The target is the cAMP receptor protein of Gammaproteobacteria.

Target sequence: MLPDKLRILQDMPIFGGVNKATLNSILDKAKSVEVIKGGYFFREGDLDNSIYIIEQGEVAVYRYWNGNRYKLRELHEGDCFGEMALMDCKPRSAEVVALVDSSAIQVTAAQLAELYNTDSDQYTLIYMNLGREVCRRLREADSRLFVQDVESGELS

Starting binder: GEDERERELFFQLVVFALFFIKMRRKLRRQGEDPDEVVDRVMDEIDRVLERQGLTPEYEKVLENKEEEMFETVEEYKDFDFDEILFRLFIR

Predicted starting complex, target first:
Amino acid sequence: MLPDKLRILQDMPIFGGVNKATLNSILDKAKSVEVIKGGYFFREGDLDNSIYIIEQGEVAVYRYWNGNRYKLRELHEGDCFGEMALMDCKPRSAEVVALVDSSAIQVTAAQLAELYNTDSDQYTLIYMNLGREVCRRLREADSRLFVQDVESGELS
Amino acid sequence: GEDERERELFFQLVVFALFFIKMRRKLRRQGEDPDEVVDRVMDEIDRVLERQGLTPEYEKVLENKEEEMFETVEEYKDFDFDEILFRLFIR
């Protein structure tokens, strides 16, 4: 339902302070993607440049390193993933797996690039919010070092 | 220890530098002059770090390790950002 999707976006850090007209513009072109438990929103190497906002469910972000799979984080309703597409045009370096049946709003890089031409102040605000998200992740990584919450590199 | 804290702050500075390098690249591909956007984002990040009380620690690390930071940034600037975060935190 459109009002529910708008509220989800309004509560997201990446869209903090972004006005309703801009959020509605994003939602008008965005699509909902459904992935069943154990399925993938994207895999390492995919050429997907979309940002995903979790509407329902839970996902885990994994990365392979030296033949081992590392869980980087778990994400829930209202969280986003793939948002580093704002920074890069490279293939995905991680995979995102649905831990339960999940759905996410898919926002393409092209949709966000169009925003610059129509409202560059709102576009800049999204980058400010992305910078704040990087700060949050760096603090979260500090917590993982102290509590060692990174999934272990235990090898089979 | 103090060496472990300094290494953590060093890697965080590297991540911030790479963030701005990649933001500039992305904005220029879109046909933009990135300077105004980058400056506004840098100001916001500076405010976040100041509110966290981290600015003096970062300044000290930067003064002590600027050359090493430059070399590390040059090594990673062509990797995608998720790869950078992963590699810097598992070290």
């Amino acid at each position: 339902m459109l009002p529910d999707k708008l509220r989800i976006l309004q509560d997201m850090p990446i869209f903090g302070g972004v006005n309703k007209a801009t959020l509605n513009s994003i939602l008008d072109k965005a699509k909902s993607v459904e992935v069943i438990k154990g399925g993938y929103f994207f895999r390492e190497g995919d050429l997907d440049n979309s940002i995903y906002i979790i509407e329902q469910g839970e996902v885990a972000v994994y990365r392979y390193w030296n033949g081992n799979r590392y869980k980087l984080r778990e994400l829930h309703e209202g969280d986003c993933f793939g948002e580093m597409a704002l920074m890069d045009c490279k293939p995905r370096s991680a995979e995102v797996v649905a831990l339960v049946d999940s759905s996410a709003i898919q926002v393409t890089a092209a949709q966000l690039a169009e925003l610059y031409n129509t409202d560059s102040d709102q576009y800049t605000l999204i980058y400010m919010n992305l910078g704040r998200e990087v700060c949050r992740r760096l603090r979260e990584a500090d917590s993982r070092l102290f509590v060692q919450d990174v999934e272990s590199g235990e090898l089979s | 220890g103090e060496d472990e804290r300094e290494r953590e702050l060093f890697f965080q500075l590297v991540v911030f530098a790479l963030f701005f390098i990649k933001m500039r690249r992305k904005l220029r591909r879109q046909g933009e002059d990135p300077d105004e956007v980058v400056d506004r984002v840098m100001d916001e990040i500076d405010r976040v770090l100041e509110r966290q009380g981290l600015t003096p620690e970062y300044e000290k690390v930067l003064e002590n390790k600027e050359e090493e930071m430059f070399e590390t940034v040059e090594e990673y600037k062509d990797f995608d950002f998720d790869e950078i975060l992963f590699r810097l935190f598992i070290r």

Every structure and binding outcome here is computed, not measured.

## Round 1: position 78

The backbone of binder loop residue Asp78 hydrogen-bonds to target Lys90. Does Asp78 to Trp strengthen or weaken the predicted complex?

Result: It weakens it, leaving no reliable pose. Tryptophan could make the same backbone bond, so its bulk may disturb the loop. The starting design remains the running best.

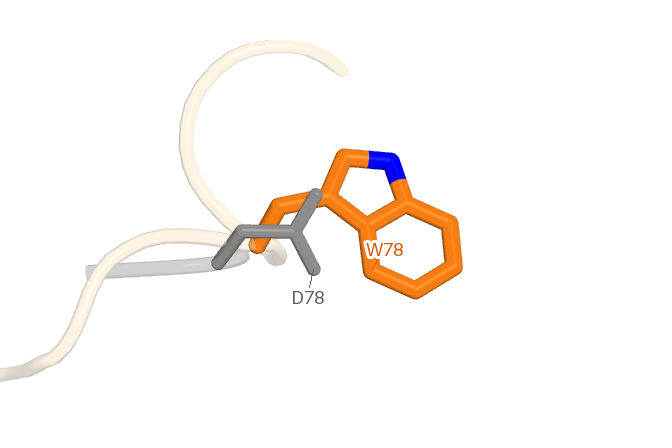
Asp78 to Trp on the earlier pose, old side chain gray and new orange, with no target residue (blue in close-ups) near enough to draw. These views use one predicted model apiece and draw its polar contacts as dashes; only those that persist from model to model count as bonds in the text.

## Round 2: positions 12, 26 and 80

Binder Gln12 touches target Leu138, Lys26 hydrogen-bonds to the target backbone at Ala85 and Asp88, and Asp80 bonds to target Ser93. Are Gln12 to Leu, Lys26 to Ile and Asp80 to His bad news?

Result: Yes, predicted binding suffers, and they are dropped. The placement becomes uncertain, perhaps partly because isoleucine cannot supply lysine's hydrogen bonds.

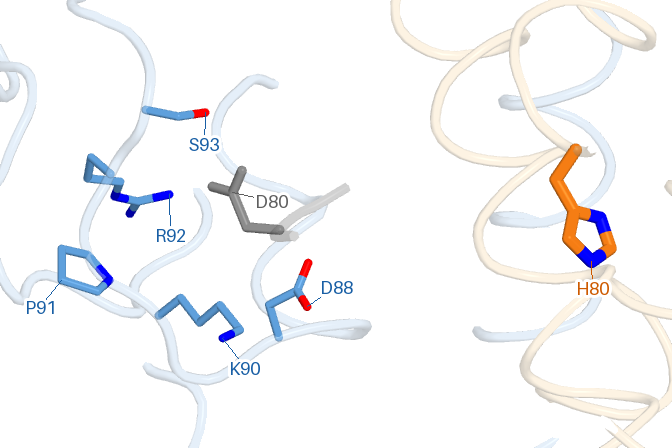
Asp80 to His on the earlier pose, near target Asp88, Lys90 and Ser93.

## Round 3: positions 49, 81 and 82

Binder Phe81 and Asp82 rest on target Met84, Phe81 also reaches target Val134, and Leu49 has no steady contact. Do Leu49 to Met, Phe81 to His and Asp82 to Ile leave binding unchanged?

Result: No, predicted binding falls, with no dependable pose, and none stays. Polar histidine may suit that greasy patch poorly.

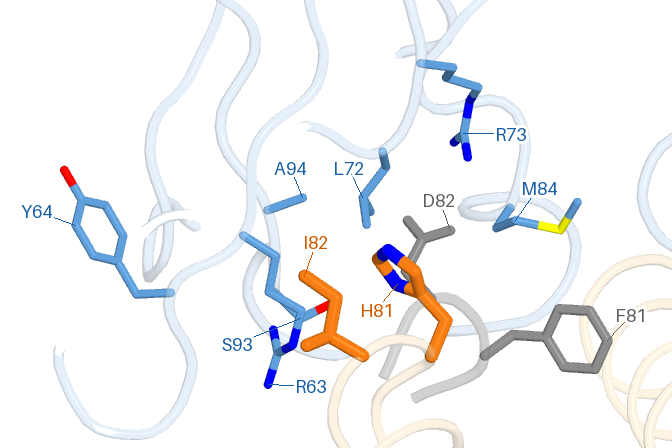
Phe81 to His and Asp82 to Ile on the earlier pose, near target Arg63, Met84 and Ser93.

## Round 4: positions 23 and 87

Binder Met23 lies against target Tyr127, and Arg87 against target Trp65, near the like-charged Arg63. What do Met23 to Tyr and Arg87 to Asn do to affinity?

Result: They lower predicted affinity and are discarded. No convincing complex forms. Crowding at 23 or lost tryptophan packing might outweigh any relief from repulsion.

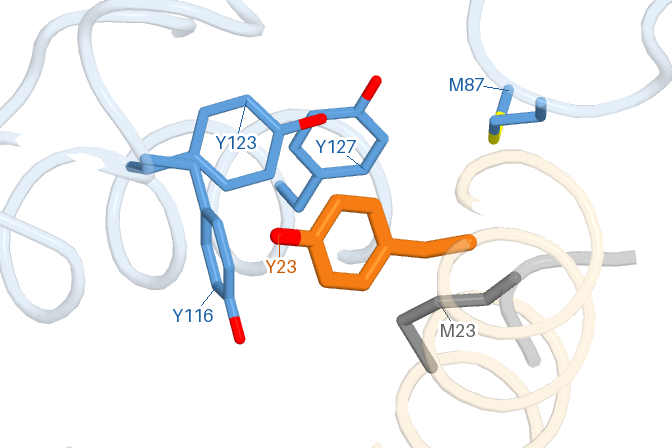
Met23 to Tyr, with target Met87, Tyr116, Tyr123 and Tyr127.

## Round 5: positions 80, 81 and 90

Binder Asp80 contacts target Asp88, Lys90 and Ser93, Phe81 covers target Met84 and Val134, and Ile90 touches target Trp65. Do Asp80 to Pro, Phe81 to Met and Ile90 to Asn strengthen or weaken the complex?

Result: Neither, as modelled, so the running best stands. Pro80 meets target Lys90 and Ser93, while Met81 loses Val134 and Asn90 leaves Trp65. Gains and losses may cancel.

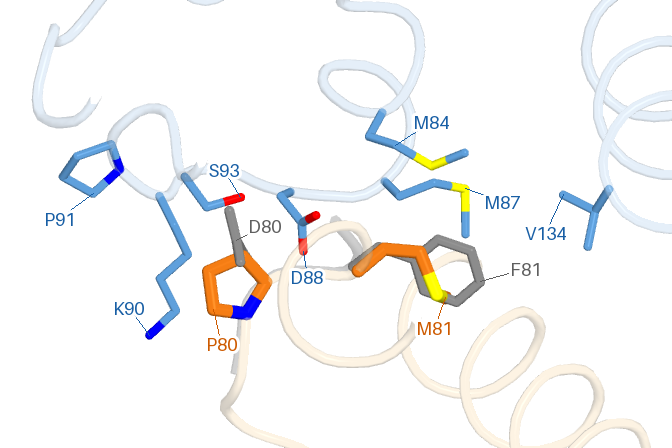
Asp80 to Pro and Phe81 to Met, with target Met84, Asp88, Lys90 and Val134.

## Round 6: positions 44 and 83

Binder Glu44 and Glu83 form salt bridges with target Arg132 and Arg63, respectively. Do Glu44 to Phe and Glu83 to Gln spell trouble?

Result: Yes, predicted binding drops, and both are set aside. The pose is unresolved, plausibly because neither arginine keeps its acidic partner.

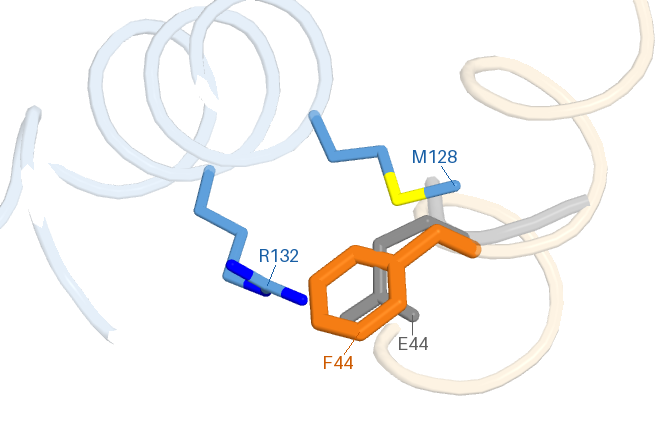
Glu44 to Phe on the earlier pose, beside target Met128 and Arg132.

## Round 7: positions 8, 40 and 86

Binder Glu8 touches target Leu145, Arg40 pairs with target Asp121, and Phe86 nestles among target Arg63, Trp65, Tyr70 and Leu72. Is binding unchanged by Glu8 to Phe, Arg40 to Ser and Phe86 to Gln?

Result: No, it is predicted to decline, and the set is rejected. No trustworthy pose emerges. Losing the salt bridge or the aromatic packing could be responsible.

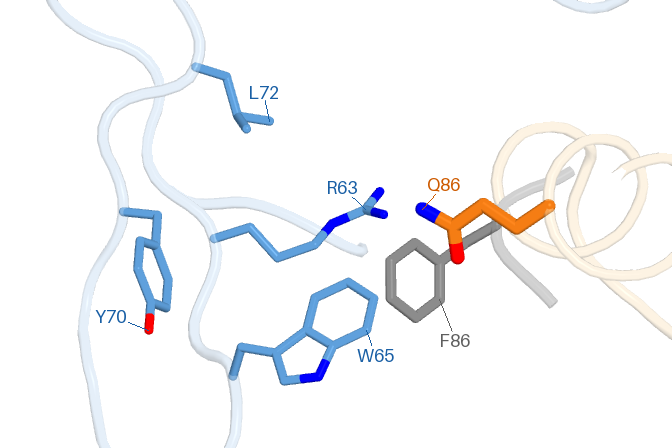
Phe86 to Gln, with target Arg63, Trp65, Tyr70 and Leu72.

## Round 8: position 80

Binder Asp80 bonds to target Ser93 and lies against Lys90 and the acidic Asp88. What does Asp80 to Pro do alone?

Result: It raises predicted affinity greatly, giving a new running best. Pro80 touches only target Lys90, so added contacts are not the explanation. Proline may stiffen the loop while removing a negative charge beside Asp88. By inference, Met81, Asn90 or both masked this benefit in round 5.

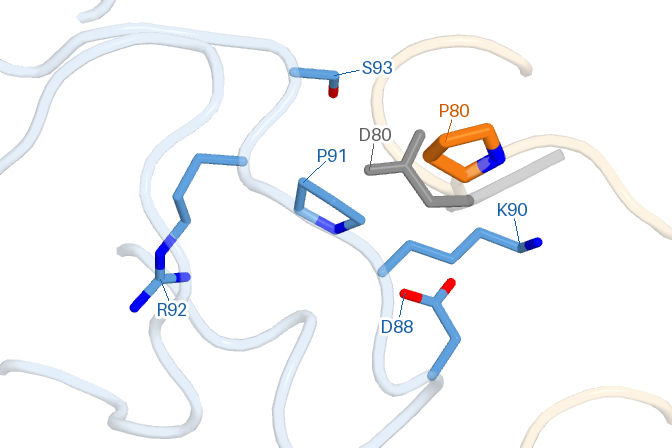
Asp80 to Pro, with target Asp88, Lys90, Pro91, Arg92 and Ser93.

## Round 9: positions 32, 47 and 89

Binder Glu32 touches target Tyr116, while Arg47 and, in this design, Phe89 lack steady contacts. Do Glu32 to Leu, Arg47 to Glu and Phe89 to Gln strengthen or weaken the complex?

Result: They strengthen the predicted complex, and all join the running best. Leu32 lies against target Tyr116 and Tyr123, Gln89 grazes target Ala141, and Glu47 stays clear. Leucine probably suits those rings, though the credit cannot be divided.

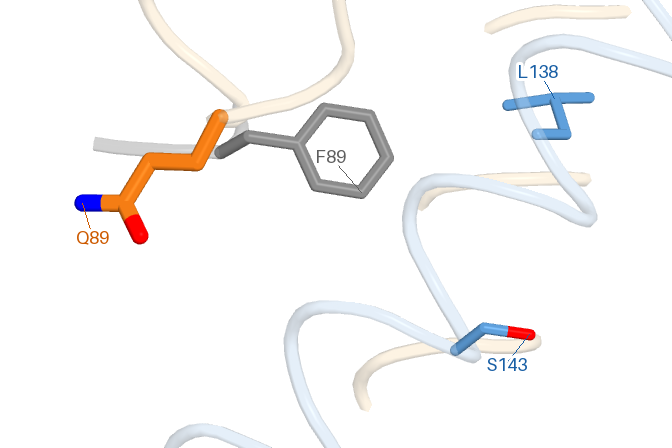
Phe89 to Gln, with target Leu138 and Ser143.

## Round 10: positions 10 and 44

Binder Phe10 has no steady contact, and Glu44 touches target Met128 while pairing with Arg132. Are Phe10 to Arg and Glu44 to Ser bad news?

Result: No, predicted binding rises, and both are carried forward. Ser44 keeps Met128 and hydrogen-bonds to Arg132, so a small polar partner apparently suffices. Arg10 stays off the target and may improve the binder's own surface.

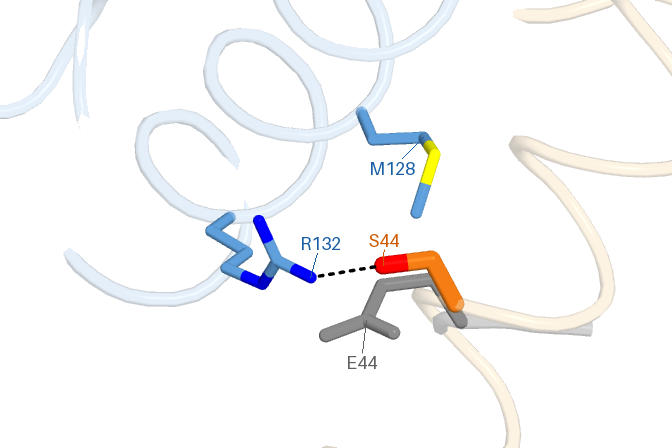
Glu44 to Ser, with target Met128 and Arg132.

## Round 11: positions 12 and 45

Binder Gln12 now hydrogen-bonds to target Arg139 and Asp142, and Ile45 sits on target Gly131 and Cys135. Do Gln12 to Leu and Ile45 to Leu leave binding unchanged?

Result: No, predicted binding falls sharply, and neither stays. Leu12 only brushes target Cys135, and Leu45 only brushes Arg132. Lost hydrogen bonds and looser packing probably contribute.

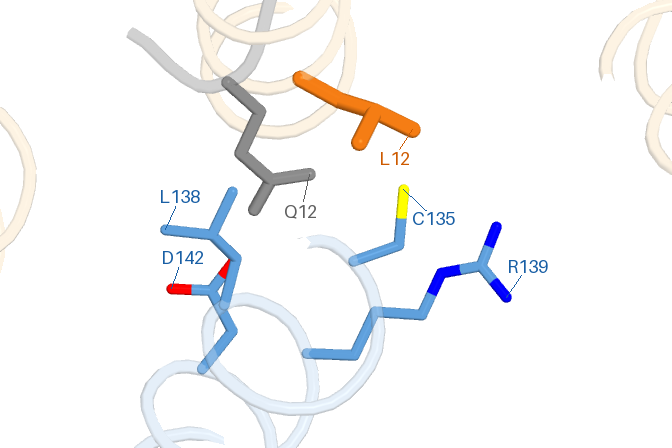
Gln12 to Leu, with target Cys135, Leu138, Arg139 and Asp142.

## Round 12: positions 11 and 30

Binder Phe11 has no steady contact, and Gln30 skims target Ala109, Ala113 and Tyr123. What do Phe11 to Asn and Gln30 to Glu do to affinity?

Result: They lower predicted affinity greatly and are dropped. Asn11 stays clear, and Glu30 settles on target Ala113, which binder Leu32 loses. Charge may be unwelcome there, but the contacts hardly explain so large a fall.

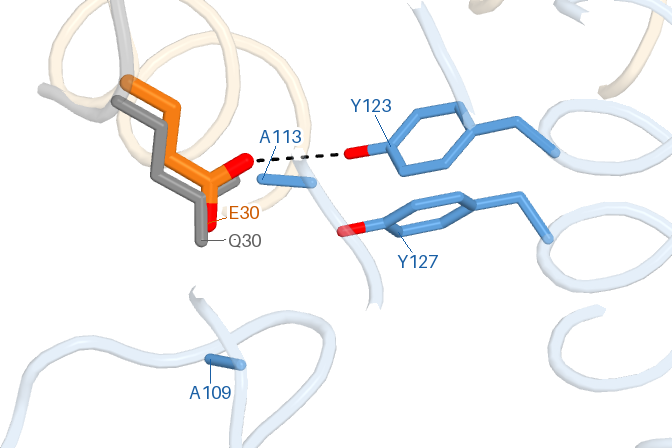
Gln30 to Glu, with target Ala109, Ala113, Tyr123 and Tyr127.

## Round 13: position 48

Binder Val48 fits against target Arg132 and Cys135. Does Val48 to Tyr strengthen or weaken the complex?

Result: It greatly weakens the predicted complex and is rejected. Tyr48 gains a hydrogen bond to target Arg139 but leaves Arg132, and binder Gln12 loses its bond to target Asp142. The ring seems too large for this spot.

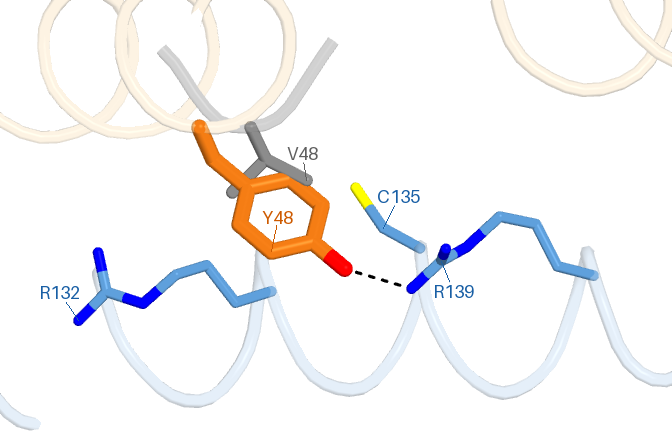
Val48 to Tyr, with target Arg132, Cys135 and Arg139.

## Round 14: positions 12, 48 and 81

Binder Gln12 bonds to target Arg139 and Asp142, Val48 meets target Arg132 and Cys135, and Phe81 spans target Met84, Met87, Asp88 and Val134. Do Gln12 to Leu, Val48 to Tyr and Phe81 to Met hurt?

Result: Yes, predicted binding suffers badly, and the running best holds. Leu12 forfeits the hydrogen bonds, and Met81 again misses Val134. Tyr48 keeps valine's partners, but was harmful alone and could account for much of this.

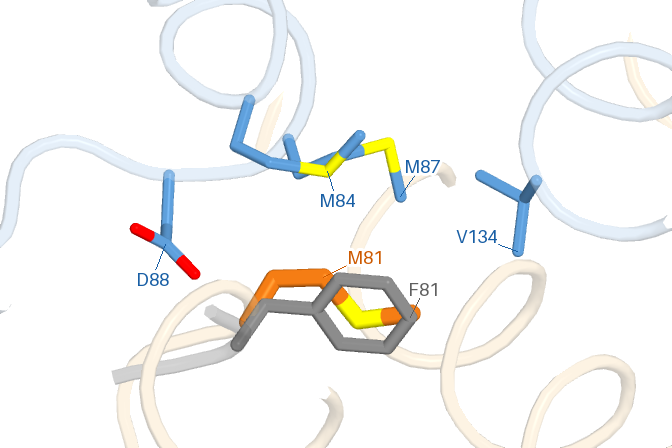
Phe81 to Met, with target Met84, Met87, Asp88 and Val134.

## Round 15: positions 12 and 26

Binder Gln12 bonds to target Arg139 and Asp142, and Lys26 to the target backbone at Ala85 and Asp88. Is binding unchanged by Gln12 to Leu and Lys26 to Phe?

Result: No, it drops steeply in the prediction, and both are discarded. Leu12 touches target Leu138, and Phe26 adds target Ala109, yet their hydrogen bonds are gone. Packing seems a poor substitute.

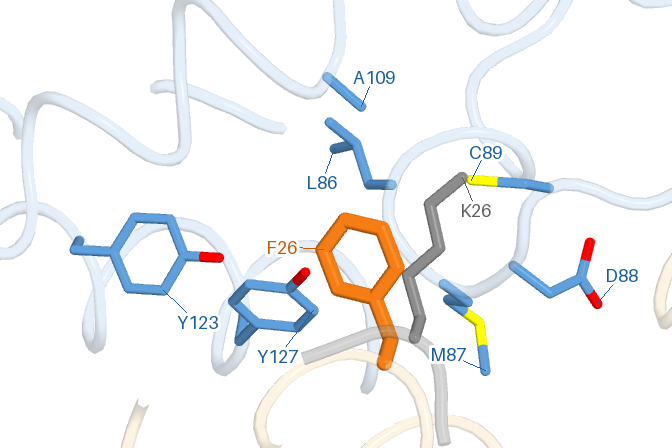
Lys26 to Phe, with target Leu86, Met87, Asp88, Cys89 and Ala109.

## Round 16: positions 58 and 83

Binder Tyr58 hydrogen-bonds to target Arg139, and Glu83 pairs with target Arg63. What do Tyr58 to Arg and Glu83 to Gly do to affinity?

Result: They lower predicted affinity greatly, leaving no credible pose, and are not kept. Arg58 may repel Arg139, while glycine removes a salt bridge and may loosen its helix.

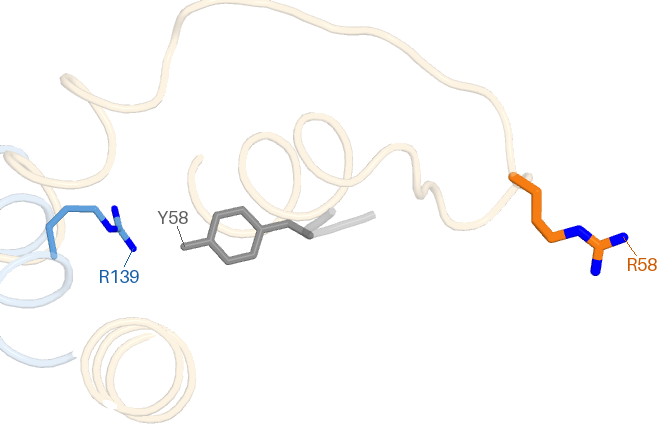
Tyr58 to Arg on the earlier pose, beside target Arg139.

## What the predictions favor

The best design, from round 10, carries Phe10 to Arg, Glu32 to Leu, Glu44 to Ser, Arg47 to Glu, Asp80 to Pro and Phe89 to Gln. Its predicted binding far exceeds that of the start.

Final binder: GEDERERELRFQLVVFALFFIKMRRKLRRQGLDPDEVVDRVMDSIDEVLERQGLTPEYEKVLENKEEEMFETVEEYKDFPFDEILFRLQIR

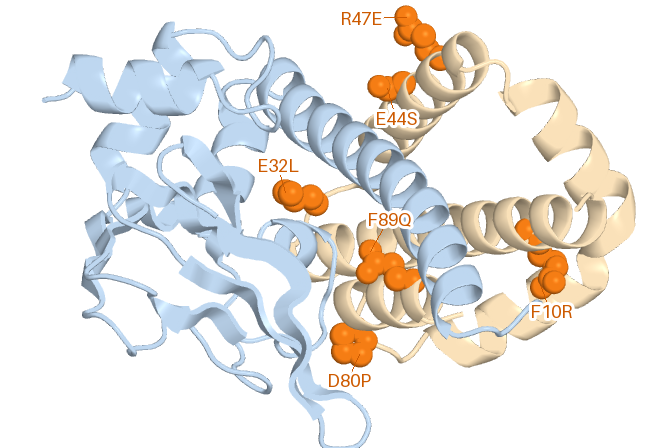
The final complex, target pale blue and binder pale orange, with changed side chains as orange spheres.

The predictions favor a hydrophobic center, with binder Val15, Phe16, Phe19, Met23, Val41 and Ile45 along the target helix from Tyr127 to Leu138, and Leu32 beside target Tyr116. Binder Phe81 covers target Met84 and Val134, and Phe86 fills the patch around target Trp65. The clearest single lessons are proline at binder position 80 and a compact side chain at 48.

Around that center, the models favor matched polar partners: binder Gln12 and Tyr58 for target Arg139, Ser44 for Arg132, Glu83 for Arg63, Arg40 for Asp121, and Lys26 for the backbone at Ala85 and Asp88. They disfavor bulky rings at binder positions 48 and 78 and, on the less certain evidence of combined mutations, trading those polar partners for greasy side chains.